# Reading a Two-Helix Binder Against a PepSY Domain

The landmark of this site is a tyrosine followed directly by a proline in one of the target's loops: an aromatic ring beside a rigid, greasy corner. The target is a PepSY domain-containing protein from Acuticoccus, and the binder is a 64-residue miniprotein.

Target sequence: MKKTLPAALVALAMTTPAALASETPSVAPDVADMPQVLRDIGLQVEGRRNDDDGIVEVWGTLPDGTRVEVHYSQRGVEDIEVRGRHATLPLEIIDNFVTEAAEIYPVLSHITRLTQIDQDDDGEVEMEGWTVDGRKVKAEFDRSGRLLDFERN

Starting binder sequence: MTRYERLLRAYREVERYYREGLLNLSRAAFLRIMRIFRRMLPKAERQDARDRATGRPSARRAAR

Predicted complex (target, then binder):
């Protein structure tokens, strides 16, 4: 059995719950609540769904064609992650997550392939990616852009 | 290594990686970042000189 014949297709067409009023326009995602930073980096949203606890997942494409998955909440962006085995984030987007990025730029000699940015409630930013020679790296900065921790495995 | 030496190494490495096509970075952003590095280098050099003048070892001496 396994799920037979496309019950998913039928459910898509016939679901009637009032809660789905916002779901039906899944082909035209409602992103009025999207944090400004996502607009600033030029994210073109291709899909959206609500996760648990007020978290929204969106996926889409940056202006350079990079596909990303983003989680955000009422507090702001929680993470941005590339989709694709060899995809990398445009490095300049880090400018949108800290007030002063100048102290972060030296880290680019160590994180040449940036794959994920996380931000917590206090504005601390974690960058995650790979060195030029393929070692996994993580770097943490406070909201002002000061390096708090660096880890290479 | 001093602050200046670390920063200069990072500056040269970022420039080289960009020329080699290893950085996902627009040309406009690259040029801006290079200008910021060039502004930071003299500041790092002055801080290193202040550290020597006050008898303190170079900042982050444990990193060298």
């Amino acid at each position: 059995m396994k799920k037979t014949l496309p019950a998913a297709l039928v459910a898509l067409a016939m679901t009637t719950p009032a809660a789905l009023a916002s779901e039906t326009p899944s082909v035209a995602p409602d992103v009025a609540d999207m944090p400004q930073v996502l607009r600033d980096i030029g994210l073109q949203v291709e899909g959206r769904r609500n996760d648990d606890d007020g978290i929204v997942e969106v996926w889409g494409t940056l202006p350079d064609g990079t596909r990303v998955e983003v989680h955000y909440s009422q507090r702001g962006v929680e993470d941005i992650e590339v989709r694709g085995r060899h995809a990398t984030l445009p490095l300049e987007i880090i400018d949108n997550f800290v007030t002063e990025a100048a102290e972060i730029y030296p880290v680019l000699s160590h994180i040449t392939r940036l794959t994920q940015i996380d931000q917590d409630d206090d504005g601390e930013v974690e960058m995650e990616g790979w060195t030029v020679d393929g070692r996994k790296v993580k770097a943490e900065f406070d909201r002002s852009g000061r390096l708090l921790d660096f880890e290479r495995n | 290594m001093t602050r200046y030496e670390r920063l200069l190494r990072a500056y040269r490495e970022v420039e080289r990686y960009y020329r080699e096509g290893l950085l996902n970075l627009s040309r406009a952003a690259f040029l801006r970042i290079m200008r910021i590095f060039r502004r930071m280098l003299p500041k790092a050099e002055r801080q290193d000189a202040r550290d020597r003048a006050t008898g303190r070892p170079s900042a982050r001496r444990a990193a060298r």

The tyrosine and proline are the target's Y105 and P106. Nearby lie its L108, S109 and T112, and farther along its L91, E92 and D95. The starting binder covers this surface with two helices and the loop between them. Both the structures and the judgements of better or worse here are computer predictions made at the interface; nothing has been measured.

Each design changes the working design, which is the best one so far. A design that comes out ahead becomes the new working design; any other is set aside.

## R6→E

Q: R6 sits on the binder's first helix and has no lasting contact with the target. Comment on whether R6→E favours or disfavours binding to the target.

A: It is predicted to favour binding, by a plain margin, so E6 is carried forward. The mutation reverses a charge, yet E6 has no lasting contact with the target either. The contacts leave the gain unexplained.

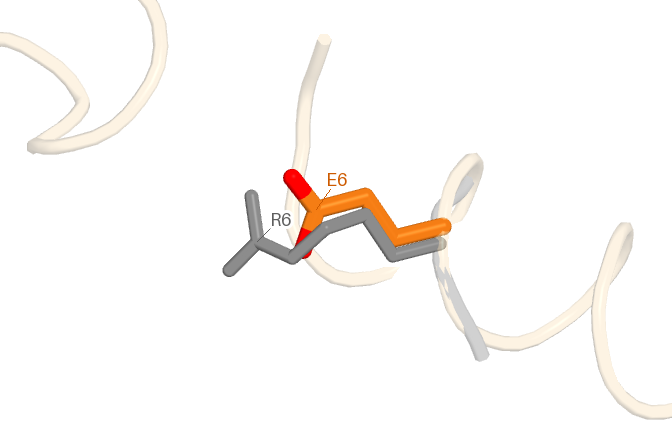
R6→E, with the old side chain in gray and the new one in orange; no target residue (blue in these close-ups) is near enough to be drawn. In every panel, a dashed line is a polar contact in that particular model; only those that persist from model to model count as bonds in the text.

## L25→K + R32→L

Q: In the binder's loop, L25 rests against the target's L91 and E92. On the second helix, R32 forms a salt bridge with the target's D95. Is L25→K + R32→L an upgrade over the working design for binding?

A: No, it's a large predicted downgrade, and the model finds no dependable way to dock the binder. Leucine cannot replace arginine's charge opposite D95, which probably hurts. With two mutations made together, though, the blame cannot be divided.

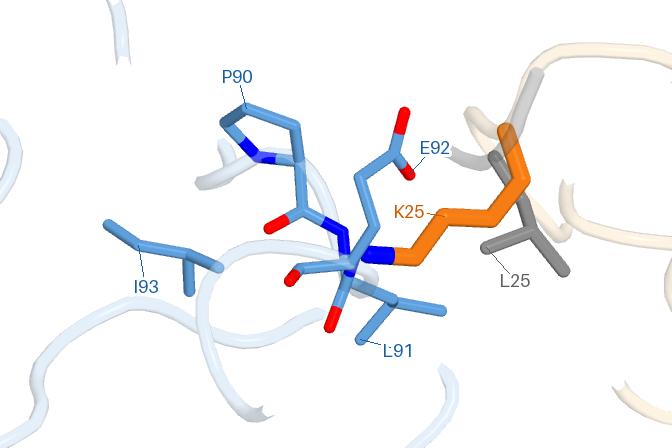
L25→K and R32→L laid onto the earlier design's pose, with the target's P90, L91, E92 and I93.

## V14→Y

Q: V14, on the binder's first helix, lies against the target's L108 and S109. If I introduce V14→Y into the working design, does predicted binding go down?

A: Yes, it drops a long way. The docking is no longer reliable, so no new contacts can be read. Tyrosine is much larger than valine, but nothing here shows whether size is the problem.

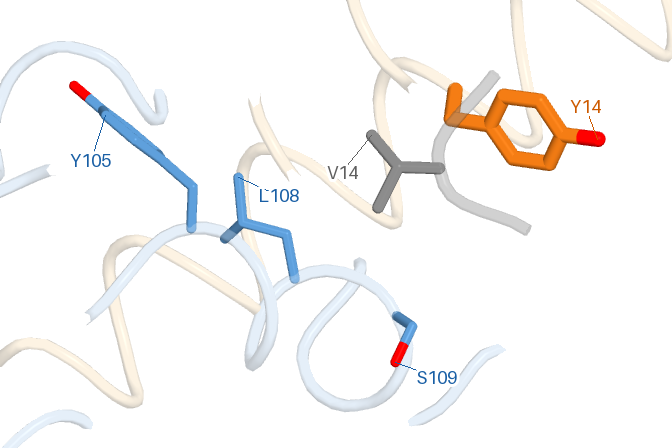
V14→Y laid onto the earlier design's pose, with the target's Y105, L108 and S109.

## L22→E + L23→A

Q: Both residues are in the binder's loop. L22 only grazes the target's T112, R113 and V132, while L23 sits firmly against the target's L91 and T112. What happens to predicted affinity when L22→E + L23→A is introduced into the working design?

A: Affinity falls sharply, and the binder loses any trustworthy placement. Alanine offers less greasy surface than leucine, and glutamate adds a charge. Either could contribute, and this design cannot separate them.

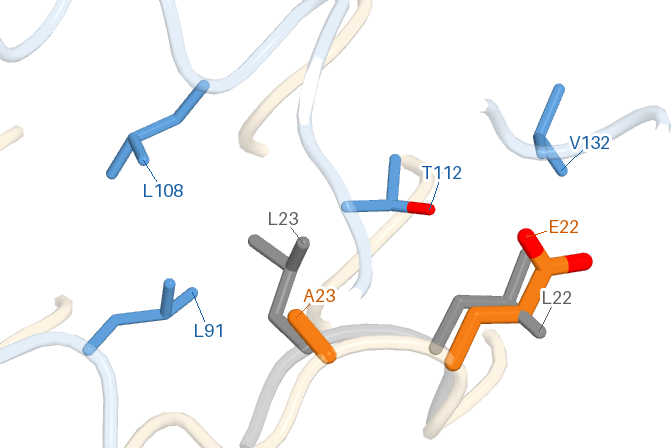
L22→E and L23→A laid onto the earlier design's pose, with the target's L91, L108, T112 and V132.

## Y17→K

Q: Y17, on the binder's first helix, touches the target's S109, T112 and V132. Comment on whether Y17→K favours or disfavours binding to the target.

A: It is predicted to disfavour binding strongly, and the working design stands. The complex is not modelled with confidence, so K17 has no contacts worth quoting. The likely cost is the aromatic ring, which lysine lacks.

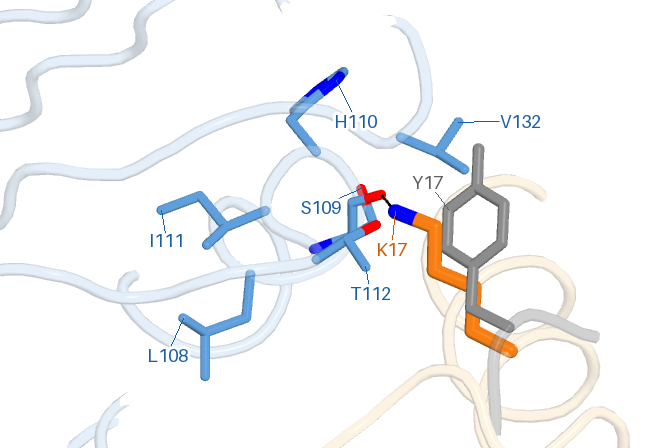
Y17→K, with the target's L108, S109, H110, I111, T112 and V132.

## Y17→L + M40→F

Q: Y17 touches the target's S109, T112 and V132. M40, on the binder's second helix, now leans on the target's P106. Is Y17→L + M40→F an upgrade over the working design for binding?

A: No, it's a downgrade, and the predicted loss is large. L17 still meets S109 and T112 but no longer reaches V132. F40 leaves P106 for the target's E100 and A102. Losing the ring at 17 may matter, but the change at 40 came with it.

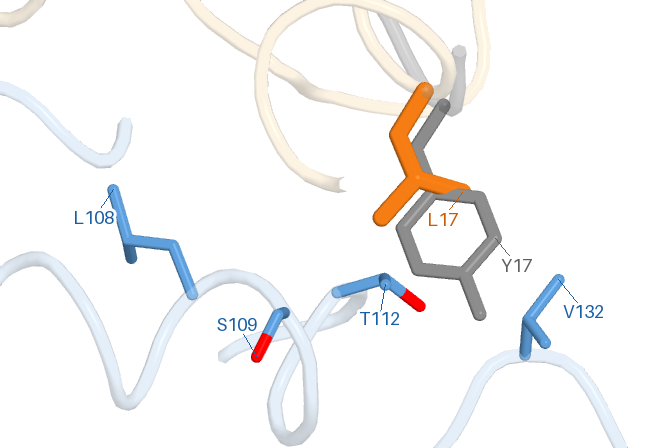
Y17→L, with the target's L108, S109, T112 and V132.

## Y17→I

Q: Here Y17 changes alone, giving up its contacts with the target's S109, T112 and V132 for whatever isoleucine can make. Does predicted binding go down?

A: Yes, far down, with no reliable docking. Isoleucine is greasy, so a water-shy side chain does not seem to be enough at this position. The missing ring is again a reasonable suspect.

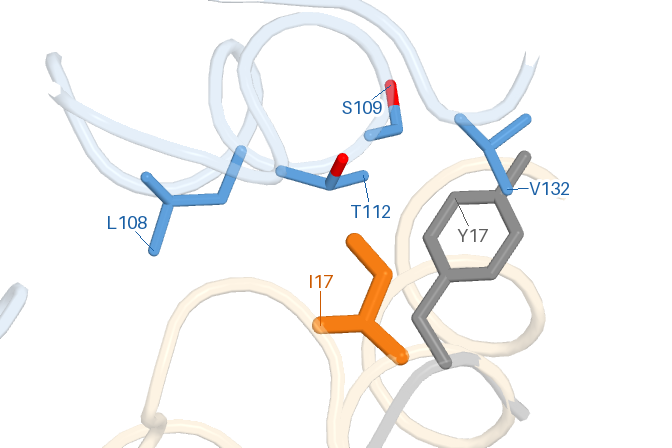
Y17→I laid onto the earlier design's pose, with the target's L108, S109, T112 and V132.

## A10→Y

Q: A10 is a small residue on the binder's first helix, set against the target's P106. What happens to affinity for the target when A10→Y is introduced into the working design?

A: Affinity is predicted to fall heavily, and the binder's position becomes uncertain. The likeliest reason is size: a residue as small as alanine can sit close to P106, and tyrosine needs far more room.

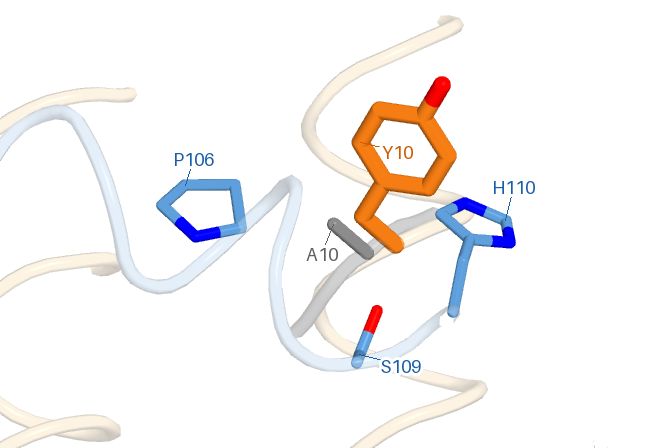
A10→Y, with the target's P106, S109 and H110.

## F37→Y

Q: F37, on the binder's second helix, rests on the target's Y105 and P106. Tyrosine keeps the ring and adds a hydroxyl. Comment on whether F37→Y favours or disfavours binding to the target.

A: It disfavours binding, and the predicted loss is large for so small a change. The model no longer docks the binder with confidence. Perhaps the added polar group is unwelcome in a greasy contact, though no readable contact confirms it.

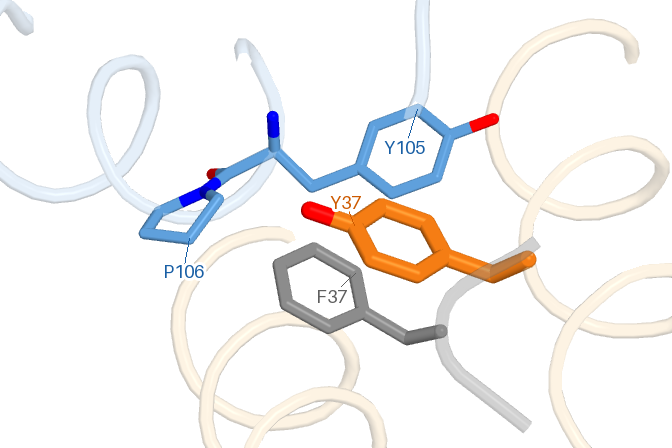
F37→Y, with the target's Y105 and P106.

## L23→T

Q: L23, in the binder's loop, sits against the target's L91 and T112. This time it changes without L22. Is L23→T an upgrade over the working design for binding?

A: No, it's a severe downgrade by prediction, and the docking is unreliable. Threonine is smaller and more polar than leucine, so it probably makes a poorer partner for L91. Changing this one position is enough to spoil the design.

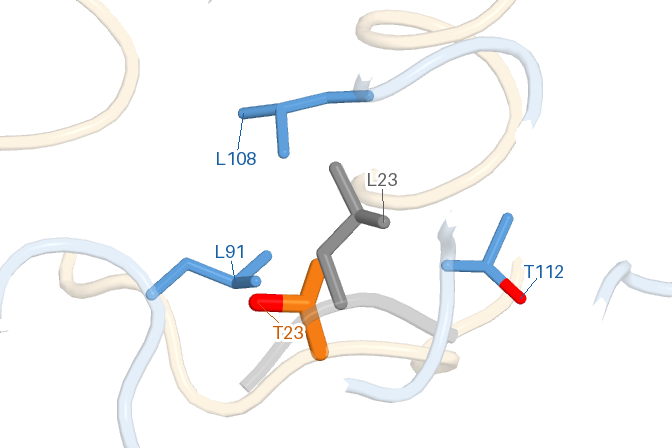
L23→T laid onto the earlier design's pose, with the target's L91, L108 and T112.

## Y17→D

Q: Y17 still touches the target's S109, T112 and V132, and aspartate would put a short, negatively charged side chain there. Does predicted binding go down?

A: Yes, by a wide margin, and no dependable complex emerges. Aspartate, like lysine and isoleucine, has no ring to offer, which again fits the loss.

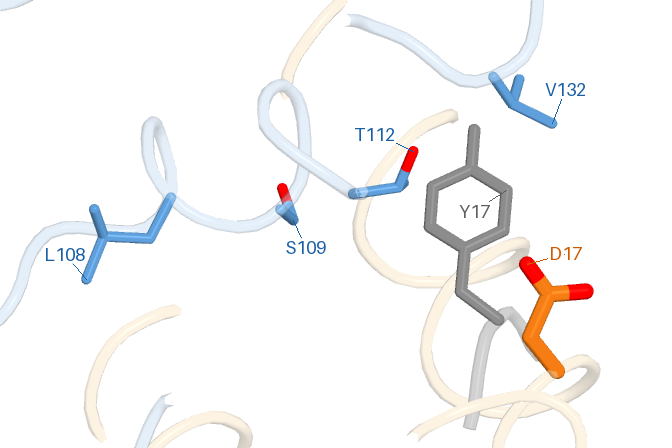
Y17→D, with the target's L108, S109, T112 and V132.

## L7→A

Q: L7, on the binder's first helix, makes only light contact with the target's P106. What happens to affinity for the target when L7→A is introduced into the working design?

A: Affinity is predicted to fall, plainly but less drastically than in the worst designs. A7 has no lasting contact with the target. The shorter side chain probably gives up greasy surface that even a light touch provided.

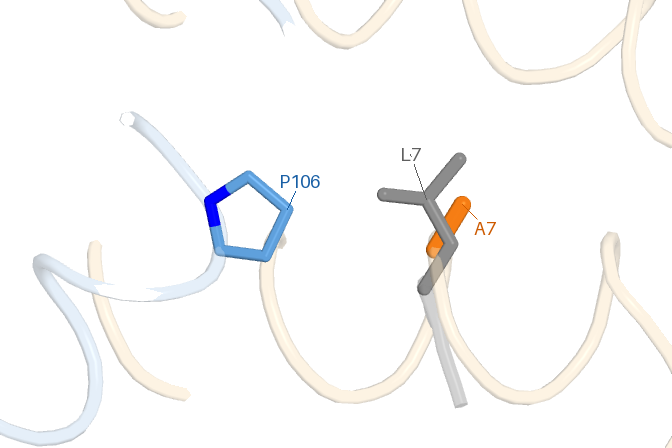
L7→A, with the target's P106.

## M40→W

Q: M40, on the binder's second helix, leans on the target's P106. Comment on whether M40→W favours or disfavours binding to the target.

A: It is predicted to disfavour binding strongly. W40 settles against the target's A101 and A102 instead, the binder shifts on the surface, and the binder's I36 loses its contact with A102. Tryptophan's bulk probably forces the move.

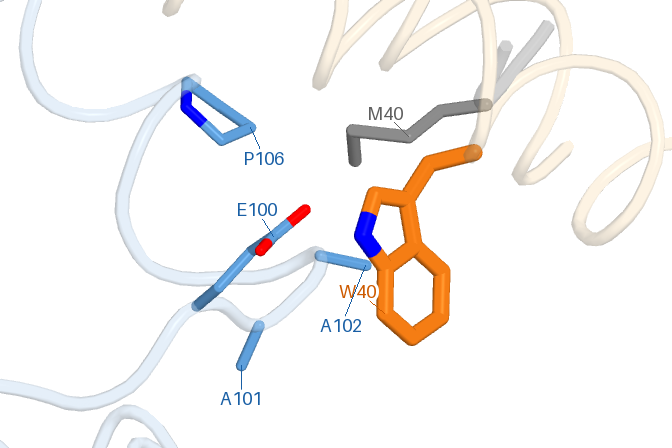
M40→W, with the target's E100, A101, A102 and P106.

## S26→Y

Q: S26, in the binder's loop, hydrogen-bonds to the target's E92. Is S26→Y an upgrade over the working design for binding?

A: No, it's a large predicted downgrade, with no dependable docking. Tyrosine also carries a hydroxyl, so the trouble is more likely its much greater size.

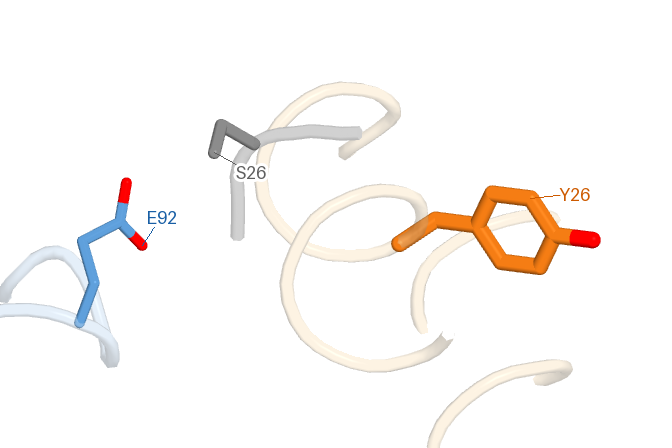
S26→Y laid onto the earlier design's pose, with the target's E92.

## S26→G + I33→R

Q: S26 hydrogen-bonds to the target's E92, and I33, on the binder's second helix, lies against the target's Y105. If I introduce S26→G + I33→R, does predicted binding go down?

A: No, it goes up by a plain margin, and both mutations join the working design. G26 holds E92 through its own backbone. R33 keeps Y105, adds contact with the target's L91, including a hydrogen bond to its backbone, and forms a salt bridge with D95.

Elsewhere, the binder's E13 gains a hydrogen bond to S109, R39 pairs with E100, and I36 now touches E100 but leaves A102. Y17 loses S109, and F37 loses P106. Positive R33 opposite negative D95 is a plausible source of the gain, but the two mutations are not tested apart.

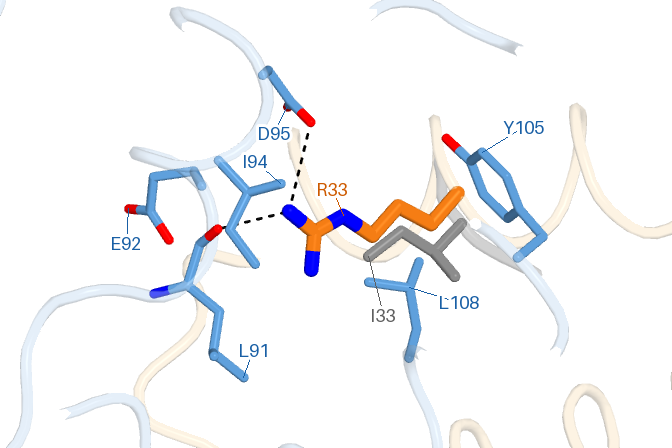
I33→R, with the target's L91, E92, I94, D95, Y105 and L108.

## V14→Y, with G26 and R33 in place

Q: V14 lies against the target's L108 and S109, as before, but the design around it has changed. What happens to affinity for the target when V14→Y is introduced now?

A: Affinity is predicted to rise plainly, and Y14 is carried forward. Y14 meets the same two target residues, probably with more surface. The binder's Y17 regains S109 and F37 reaches L108, while E13 keeps only its hydrogen bond to S109, R33 lets go of L91's side and M40 leaves A102. Why the mutation fails in the earlier background is not clear from the contacts.

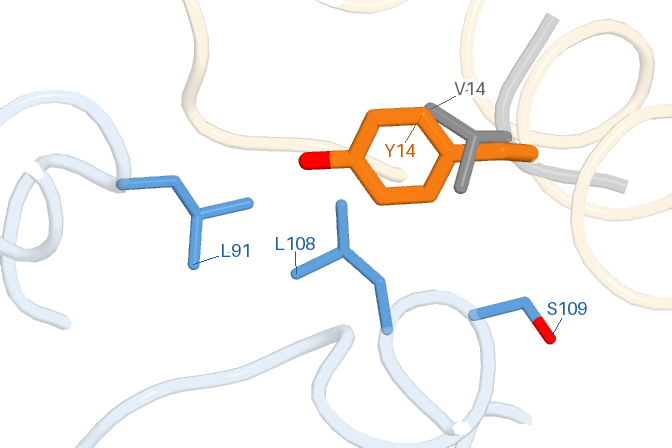
V14→Y, with the target's L91, L108 and S109.

## Y14→K

Q: Y14 now covers the target's L108 and S109. Comment on whether Y14→K favours or disfavours binding to the target.

A: It disfavours binding, with a large predicted loss. K14 keeps S109 but gives up L108, where a charged side chain is probably a poor match. The binder's L7 also loses Y105, and both E13's hydrogen bond and Y17's contact with S109 vanish.

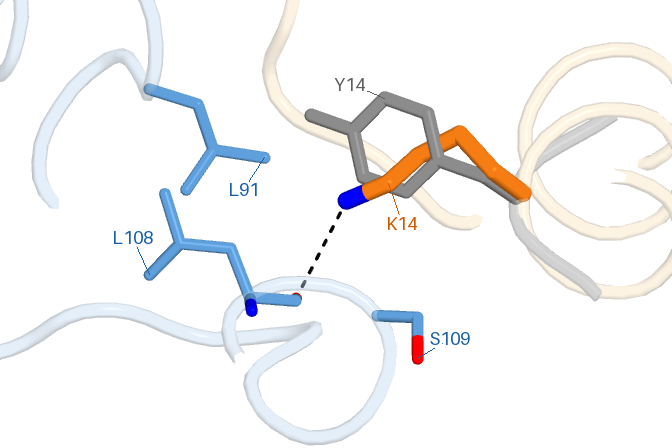
Y14→K, with the target's L91, L108 and S109.

## R60→I

Q: R60 lies in the binder's tail, out of lasting contact with the target. Is R60→I an upgrade over the working design for binding?

A: No, it's a sideways move: predicted binding is about the same, so R60 stays. I60 has no lasting contact either. The binder's R9 gains a hydrogen bond to the backbone of P106, with no clear benefit.

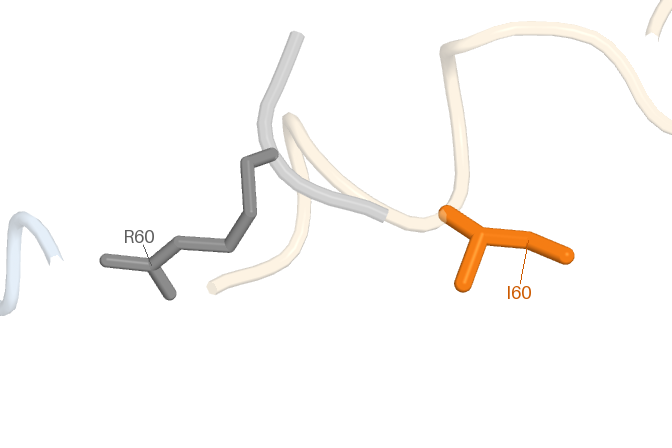
R60→I, with the old binder laid onto the new pose; no target residue is near enough to be drawn.

## The design that stands at the end

The overall best is the working design with R6→E, S26→G, I33→R and V14→Y. It is predicted to bind far better than the starting design, and its modelled interface is confident.

Final binder sequence: MTRYEELLRAYREYERYYREGLLNLGRAAFLRRMRIFRRMLPKAERQDARDRATGRPSARRAAR

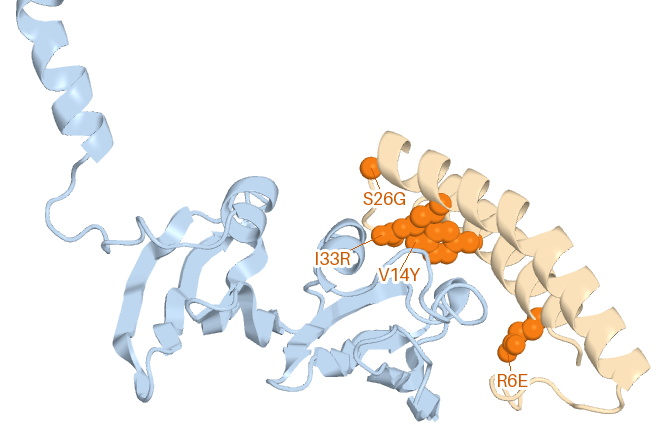
The whole final complex, with the target in pale blue, the binder in pale orange, and the side chains that differ from the start as orange spheres.

## What this target wants from a binder

Around the target's Y105, P106 and L108, the predictions favor a closely fitted, mostly greasy surface. Position 10 wants a small residue, 37 a phenylalanine rather than a tyrosine, and 7 a leucine rather than an alanine. Position 40 suits methionine; tryptophan fails there, and phenylalanine is tried only alongside another change.

Beside S109 and T112, position 17 wants tyrosine. Lysine, isoleucine and aspartate each fail alone, and leucine fails in company with M40→F. Position 14 takes tyrosine well once G26 and R33 are present, but not before, and lysine fails there even then. The lesson is to retest a promising residue when its surroundings change.

In the loop, position 23 wants leucine against L91, and position 26 wants something small near E92. Facing the acidic D95, arginines at 32 and 33 look well suited, although each was changed only together with another residue. Glutamate at position 6 helps for reasons the contacts do not show, and position 60 seems indifferent.

What to avoid is bulk where the fit is close, at 10, 26 and 40, and the loss of the ring at 17 or of the greasy side chain at 23. Charge pays best where the target offers its opposite.